The target is a group-specific protein from Bacillus.

Target sequence: MSPYSKITVSSGKTYMTPFDLQHLIEKMMSGNNGKICDEFIQIVTIDTETGEEKQVVLNPQQIVVMEEAKFKRTPHVPAVFKYENQ

Starting nanobody binder, numbered sequentially along its chain: QVQLVESGGGSAQPGGSLRLSCAVSGSIGKINSLGWFRQAPGKQRELVARIYAATGTENYADSVKGRFTISRDNGWNTVYLQSNSLKPEDSAVYYCNVRQFSSSLADTDNYWGQGTQVTVSS

Structure prediction before any mutation:
């Protein structure tokens, strides 16, 4: 199971999170009796290029997709050998 | 809850090398980053090198680029700093740092070792 998840909001913007998918879903339902939270929540996100953490306050009602995600690894590849690792 | 123990410090001549190690143990949550910081007398603690767990991205202070290399084992139980071409200006107490995502997943927590002395003769 991927240890990370991605959120896509109605604007099309995406956020990477340090939650696995089950944990993300539970977070989005926290304090709302099993329904998606209707108040803004603060979560930590991960910048996909640097890996640096960033605090985001988001409206769970604007989430359209929550999905498993992986970071793209970029290993050093000599000029005569290439491979992709997703 | 997280324990960090640095080793590998000591004395070096200019141009020499030292390899610092940090053993990470305890109740380790999801790691954001591992890093090395240093503090010389009369100066503020400064970042030396950091590696982010999610991307593998490495950040270095300008003063050490090309001379120092951060690395870690596959289990994230040990982080290393290979310190080459040492200069007297590198003399400092070096601290290992682990930053992890908090259990609330809204923030991060920082943990520090006790430090190991590096002394480069002038």
């Amino acid at each position: 199971m991927s240890p990370y998840s991605k959120i896509t909001v109605s604007s099309g913007k995406t956020y990477m999170t340090p939650f696995d998918l089950q944990h993300l879903i539970e977070k989005m339902m926290s304090g709302n009796n099993g329904k998606i939270c209707d108040e803004f929540i603060q979560i930590v996100t991960i910048d996909t290029e640097t890996g640096e953490e960033k605090q985001v306050v988001l409206n769970p009602q604007q989430i359209v997709v929550m999905e498993e995600a992986k970071f793209k690894r970029t290993p050093h590849v000599p000029a005569v050998f290439k491979y992709e690792n997703q | 809850q997280v324990q960090l123990v640095e080793s590998g410090g000591g004395s070096a001549q200019p141009g020499g090398s030292l390899r610092l190690s940090c053993a990470v143990s305890g109740s380790i949550g999801k790691i954001n980053s591992l890093g090395w910081f240093r503090q010389a007398p009369g100066k503020q603690r400064e970042l030396v090198a950091r590696i982010y767990a999610a991307t593998g991205t490495e950040n270095y202070a300008d003063s050490v680029k090309g001379r120092f290399t951060i690395s870690r084992d596959n289990g994230w139980n040990t982080v290393y700093l290979q310190s080459n071409s040492l200069k007297p200006e590198d003399s400092a107490v070096y601290y290992c740092n682990v930053r992890q995502f908090s259990s609330s997943l809204a923030d991060t927590d920082n943990y520090w070792g006790q430090g190991t002395q590096v002394t480069v003769s002038s």

All structures and changes in binding described here come from computation, and none has been measured.

The first mutant brings Ala53Lys, Phe101Pro and Asp107Glu to the binder, and the predicted outcome is a steep decline in binding. In the binder's CDR3, Phe101 lies against the target's Pro18, Val44 and Ile46, and Asp107 hydrogen-bonds to the target's Gln55. Proline cannot cover that hydrophobic patch as a phenyl ring does, while lysine adds bulk where Ala53 grazes the target's Tyr4. No reliable pose emerges, so the new contacts are unknown.

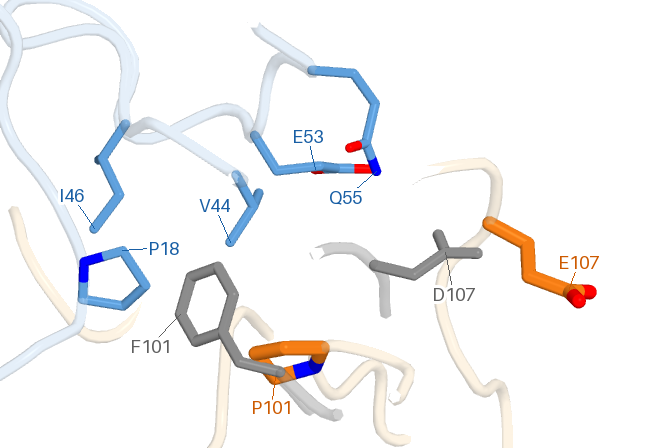
Phe101Pro and Asp107Glu laid onto the earlier pose, with old side chains gray, new ones orange, and target residues, including Pro18, Val44, Ile46 and Gln55, blue. These views use one predicted model apiece and draw its polar contacts as dashes; a bond that most other predictions lack is treated as absent in the text.

It seems that Tyr52Met, Arg99Gln and Leu105Thr, placed in the running best, are very unfavorable to predicted binding. The binder's Tyr52, in CDR2, rests on the target's Gly51 and Glu52. In CDR3, Arg99 forms a salt bridge with the target's Glu53, and Leu105 meets the target's Phe19 and His23. Losing a ring, a charge and some hydrophobic surface together offers three possible reasons why the mutant cannot be placed.

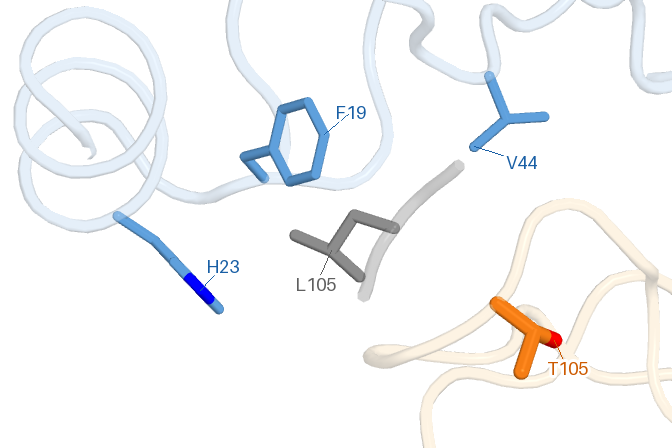
Leu105Thr laid onto the earlier pose beside target Phe19, His23 and Val44.

After Phe101Leu and Ala106Asn, the modelled interface is much less stable, with no dependable pose. Leucine keeps binder position 101 hydrophobic but lacks the broad, flat face of phenylalanine. The binder's Ala106 sits against the target's Gln42 and hydrogen-bonds through its backbone to Gln42 and Gln55, so the larger asparagine may crowd a close approach.

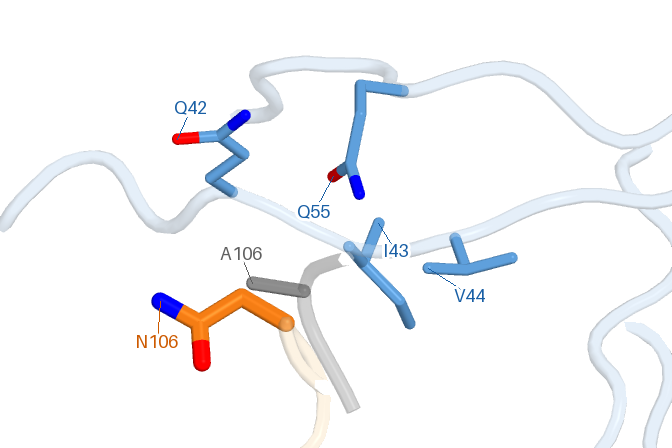
Ala106Asn with target Gln42, Ile43, Val44 and Gln55.

The mutant with Tyr52Asn and Leu105Ile is predicted to bind far more weakly than the running best. Asparagine removes the binder's ring from the target's Gly51 and Glu52. Isoleucine looks milder, but it branches next to the backbone, and the backbone of the binder's Leu105 hydrogen-bonds to that of the target's Val44. Without a trustworthy pose, either edit could be responsible.

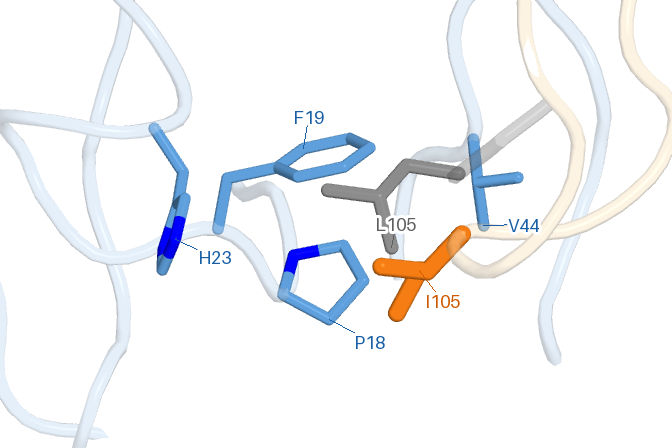
Leu105Ile with target Pro18, Phe19, His23 and Val44.

My read on the prediction for Phe101His and Ser104Phe is a large loss in affinity. Histidine keeps a ring at binder position 101, but a polar one, probably less suited to the target's Val44 and Ile46. The binder's Ser104 only brushes the target's Lys27, and where a phenylalanine would go is unclear because the complex has no convincing arrangement.

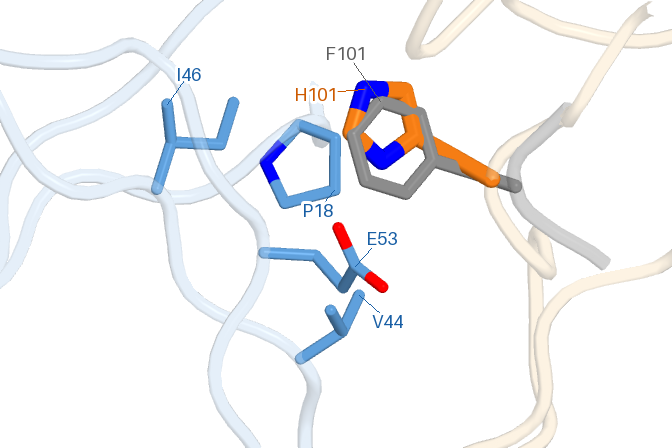
Phe101His laid onto the earlier pose near target Pro18, Val44 and Ile46.

With Tyr52Asn, Phe101Arg and Thr108Asp, the computed interface is likely far worse than that of the running best. Two aromatic contacts are given up, and arginine brings a charge to the target's hydrophobic patch. The binder's Thr108 lies against the target's Glu53, which might repel an aspartate. The mutant finds no reliable placement.

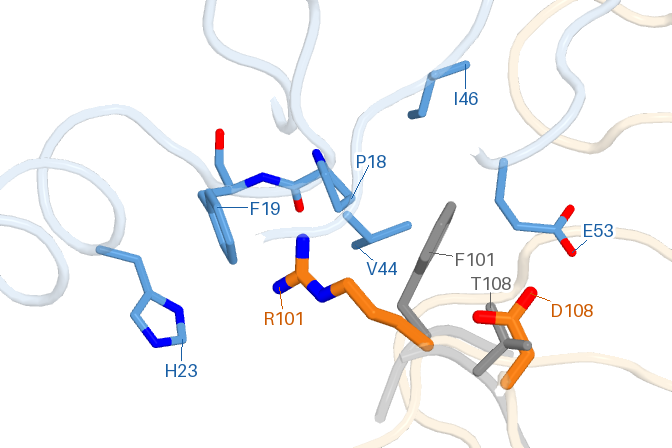
Phe101Arg and Thr108Asp laid onto the earlier pose near target Pro18, Val44, Ile46 and Glu53.

The binder next receives Asn32Tyr, Ala54Leu and Arg99Tyr, and predicted binding falls sharply. Its Ala54 nestles among the target's Tyr4, Ile46 and Phe71, where leucine may not fit. Tyrosine at 99 cannot make the salt bridge to the target's Glu53, and tyrosine at 32 enlarges a CDR1 residue that only skims the target's Gly51 and Glu53. No credible pose is available to separate these effects.

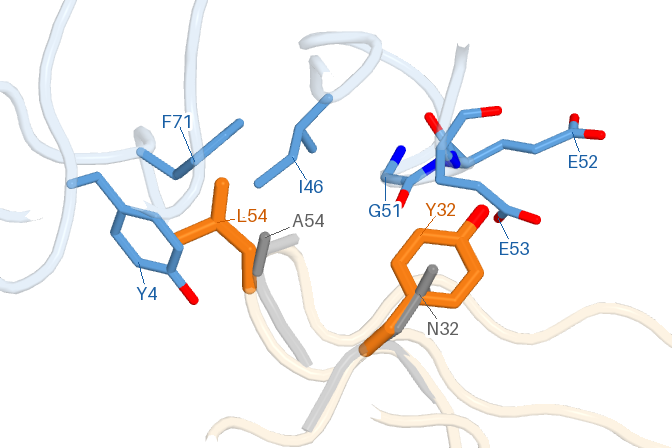
Ala54Leu and Asn32Tyr laid onto the earlier pose near target Tyr4, Ile46, Gly51, Glu53 and Phe71.

Ala54Pro, Phe101Tyr and Ala106Pro appear strongly unfavorable to modelled binding, leaving the pose uncertain. Both binder alanines sit close against the target. Proline restricts the backbone and lacks an amide hydrogen, which could upset the hydrogen bonding from position 106 to the target's Gln42 and Gln55. Tyrosine keeps the ring at 101, though it adds a hydroxyl near hydrophobic residues.

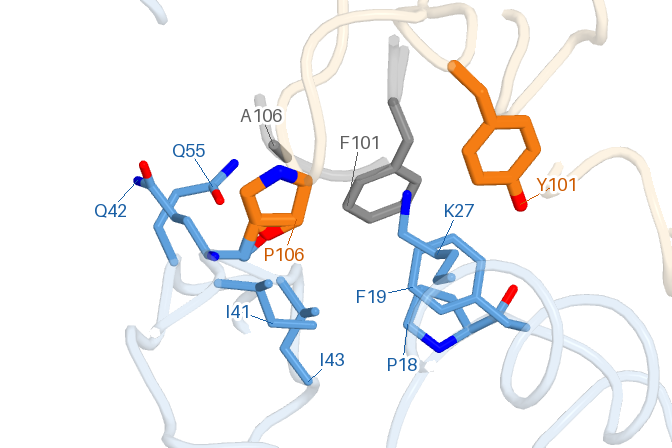
Ala106Pro and Phe101Tyr with target Pro18, Phe19, Gln42, Ile43 and Gln55.

The interface after Thr55Arg, Arg99Tyr and Leu105Met is predicted to be far less stable. The binder's Thr55 hydrogen-bonds to the backbone of the target's Thr50 and fits against Thr50, Gly51 and Phe71, a short-range role that a long arginine may fill poorly. The salt bridge from binder position 99 goes too, and methionine reshapes the contact at 105. The mutant does not settle on the target.

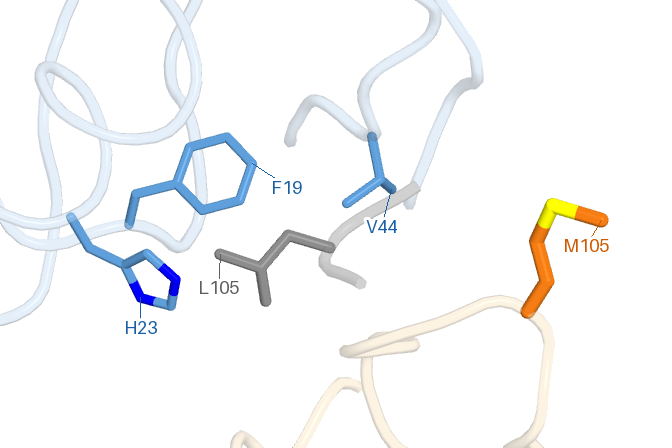
Leu105Met laid onto the earlier pose beside target Phe19, His23 and Val44.

The mutant with Tyr52Phe and Gly56Asp has stronger predicted binding than the running best, and both edits are carried forward. The binder's Phe52 rests on the target's Gly51 and Glu52 as tyrosine did, suggesting that the ring is enough for this contact. Position 56 makes no lasting contact before or after.

The pose shifts, however. The binder's Leu105 now reaches the target's Lys27 and Ile43, and the backbone of its Ser103 hydrogen-bonds to the target's His23. In exchange, the binder loses Thr57's packing on Thr50, Ala106's hydrogen bond to Gln42 and Thr108's contact with Glu53. Better seating of CDR3 may explain the gain, but neither edit can be credited alone.

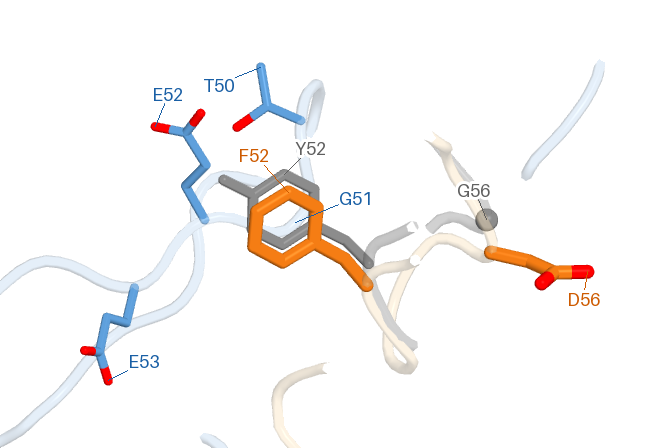
Tyr52Phe and Gly56Asp with target Thr50, Gly51, Glu52 and Glu53.

For Phe52Tyr, Leu105Ile and Ala106Pro, I read the prediction as a large drop in affinity, with no reliable pose. Tyrosine at 52 was compatible with a pose in the starting binder, so suspicion falls mainly on CDR3. Isoleucine and proline constrain neighboring binder residues whose backbones hydrogen-bond to the target's Val44 and Gln55.

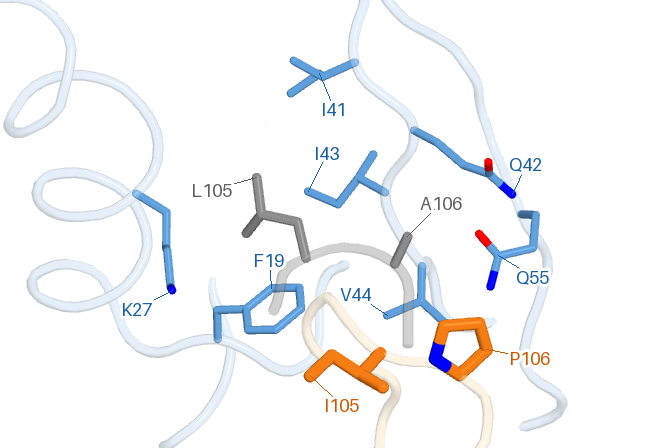
Leu105Ile and Ala106Pro laid onto the earlier pose near target Phe19, Lys27, Ile43, Val44 and Gln55.

Ala54Glu, Thr57Gln and Leu105Ile give a computed interface far poorer than that of the running best. Glutamate puts a charge where the binder's Ala54 meets the target's hydrophobic Tyr4, Ile46 and Phe71. Glutamine may be too long to keep Thr57's hydrogen bond to the backbone of the target's Thr50. Isoleucine again appears in a mutant that cannot be placed, though it is not tested alone.

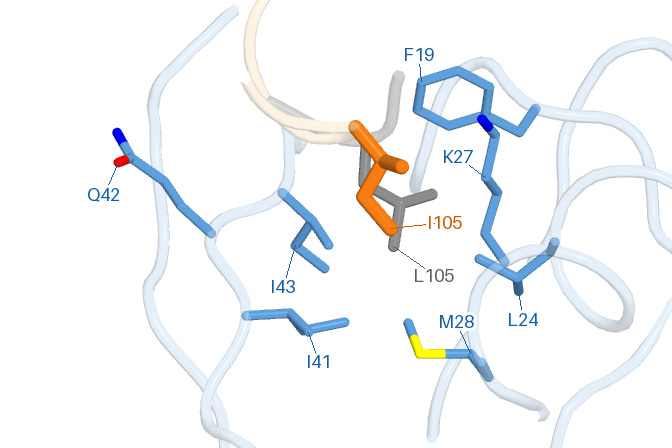
Leu105Ile with target Phe19, Leu24, Lys27, Met28 and Ile43.

Arg99Asn and Phe101Gly are introduced into the binder, and the expected outcome is a severe decline in binding. Asparagine is short and neutral, so it cannot form the salt bridge with the target's Glu53, and glycine leaves no side chain to cover the target's Pro18, Val44 and Ile46. Losing both contacts plausibly explains why no clear pose remains.

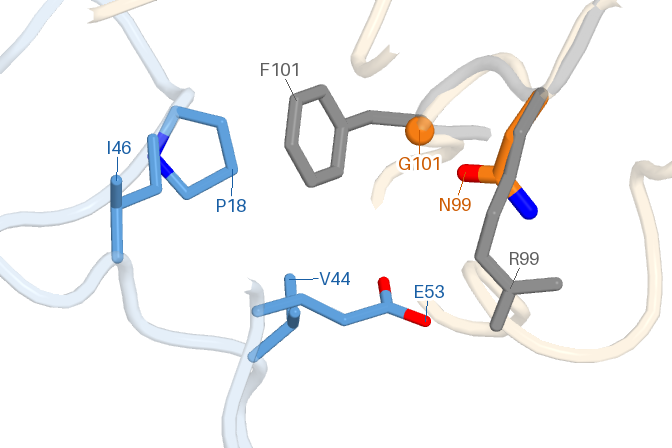
Phe101Gly and Arg99Asn laid onto the earlier pose near target Pro18, Val44, Ile46 and Glu53.

Placed in the running best, Ser102Arg, Ala106Ser and Asn110Asp seem favorable to predicted binding, and all three are kept. The binder's Ser106 is small enough to preserve alanine's contact with the target's Gln42 and its backbone hydrogen bond to Gln55. Arg102 only grazes the target's Phe19, where serine grazed Phe19 and His23, and position 110 stays clear of the target. The gains lie elsewhere: the binder's Asn32 now presses against the target's Glu53, and its Arg50 adds a second salt bridge to that glutamate. The benefit may therefore be indirect.

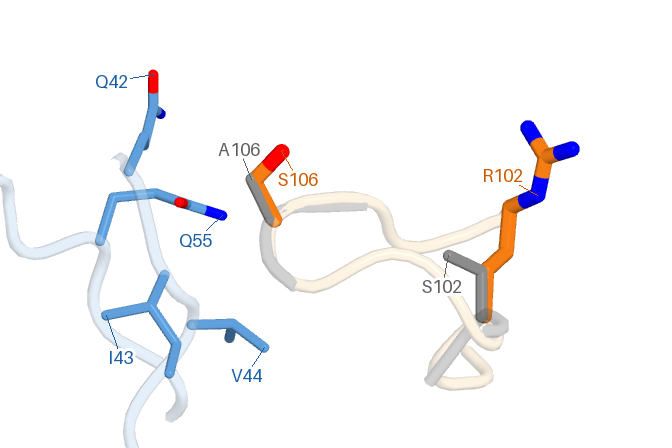
Ala106Ser and Ser102Arg with target Gln42, Ile43, Val44 and Gln55.

After Thr55Ser, Ser103Leu and Ser106Tyr, the modelled interface is much less stable and its arrangement uncertain. Serine at binder position 55 keeps a hydroxyl but loses a methyl that probably helps threonine fit against the target's Thr50, Gly51 and Phe71. Leucine and tyrosine add bulk where the binder's backbone comes within hydrogen-bonding distance of the target's His23 and Gln55.

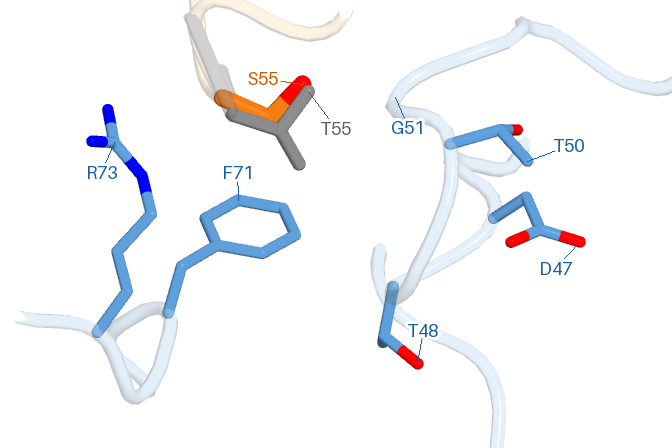
Thr55Ser laid onto the earlier pose near target Thr50, Gly51, Phe71 and Arg73.

The mutant with Gln100Thr, Asp107Gly and Thr108Val is predicted to bind more strongly than the running best, and takes its place. By now none of the three replaced CDR3 residues holds a steady contact, and afterward only the binder's Val108 lightly touches the target's Val44. The contacts do not explain the gain, although a change in the loop's preferred shape is conceivable.

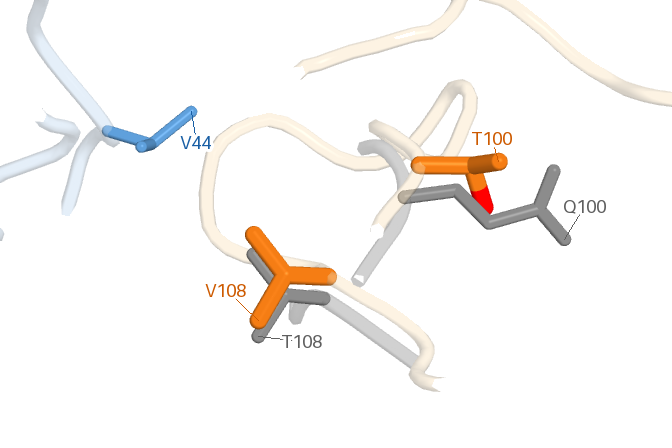
Thr108Val and Gln100Thr with target Val44.

Lys30Gln with Phe101Gly reads as a major loss in predicted affinity, with no dependable pose. The binder's Lys30, in CDR1, hydrogen-bonds to the backbones of the target's Pro3 and Pro18 and lies along Tyr4 and Pro18. The shorter glutamine may not bridge those sites, and glycine strips away the ring at 101, so the target's Pro18 could lose two partners at once.

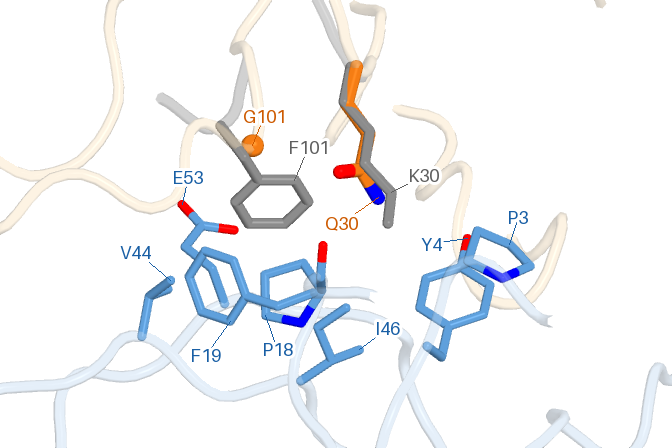
Lys30Gln and Phe101Gly laid onto the earlier pose near target Pro3, Tyr4, Pro18, Val44 and Ile46.

With Asp56Gly and Phe101Tyr, the computed interface is likely worse than that of the running best. The binder's Tyr101 still covers the target's Pro18, Val44 and Ile46, while Gly56 gives up aspartate's faint touch on the target's Arg73. The binder's Val108 gains a contact with the target's Glu53, but Asn32's packing and Arg50's salt bridge there disappear, as does Thr55's hydrogen bond to the target's Gly51 backbone. These losses probably account for the decline, and either edit could cause them.

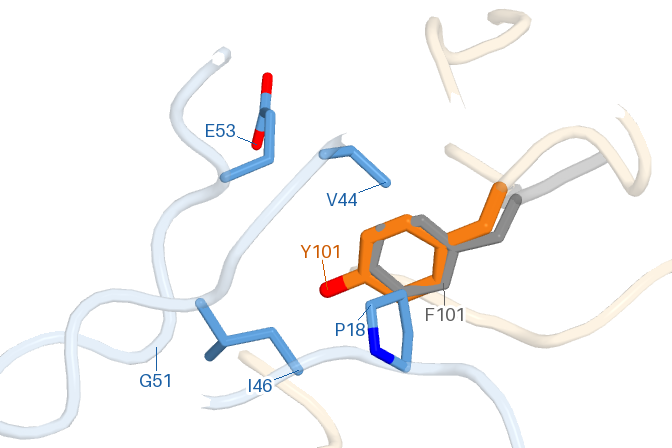
Phe101Tyr with target Pro18, Val44, Ile46, Gly51 and Glu53.

The overall best design carries Tyr52Phe, Gly56Asp, Gln100Thr, Ser102Arg, Ala106Ser, Asp107Gly, Thr108Val and Asn110Asp. Its predicted binding is far better than that of the starting nanobody, though its modelled interface is only moderately certain.

Final sequence: QVQLVESGGGSAQPGGSLRLSCAVSGSIGKINSLGWFRQAPGKQRELVARIFAATDTENYADSVKGRFTISRDNGWNTVYLQSNSLKPEDSAVYYCNVRTFRSSLSGVDDYWGQGTQVTVSS

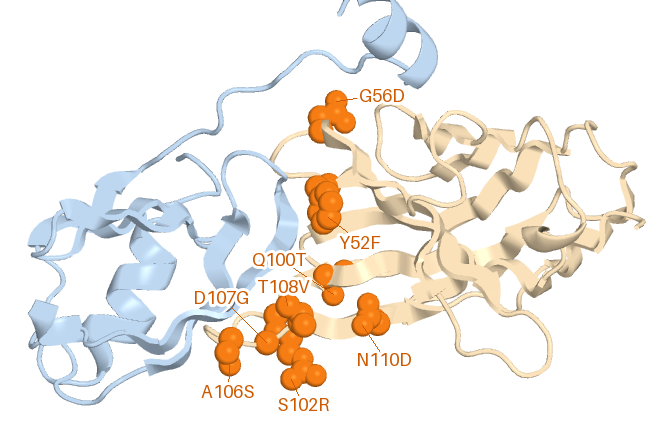
The whole final complex, with the target pale blue, the binder pale orange and side chains that differ from the start as orange spheres.

Because every mutant combines edits, the preference at any one position is an inference. The predictions favor two hydrophobic anchors in the binder: phenylalanine at 101 over the target's Pro18, Val44 and Ile46, and leucine at 105 against the target's Phe19, Lys27, Met28 and Ile43, with its backbone bonded to Val44. Every mutant that replaces either fares worse.

Around these anchors, the predictions favor binder arginines at 50 and 99, with Asn32, to engage the target's Glu53, and Lys30 to reach the backbone at the target's Pro3 and Pro18. In CDR2, they favor a phenyl ring at 52, a small alanine at 54, and threonines at 55 and 57 that hydrogen-bond to the target's backbone around Thr50. Small residues at binder positions 103 and 106 suit the close approach to the target's His23 and Gln55. They disfavor bulk or proline at the tight spots, charge against the hydrophobic patches, and loss of the salt bridges, and they leave most room for change at positions that have little direct contact with the target.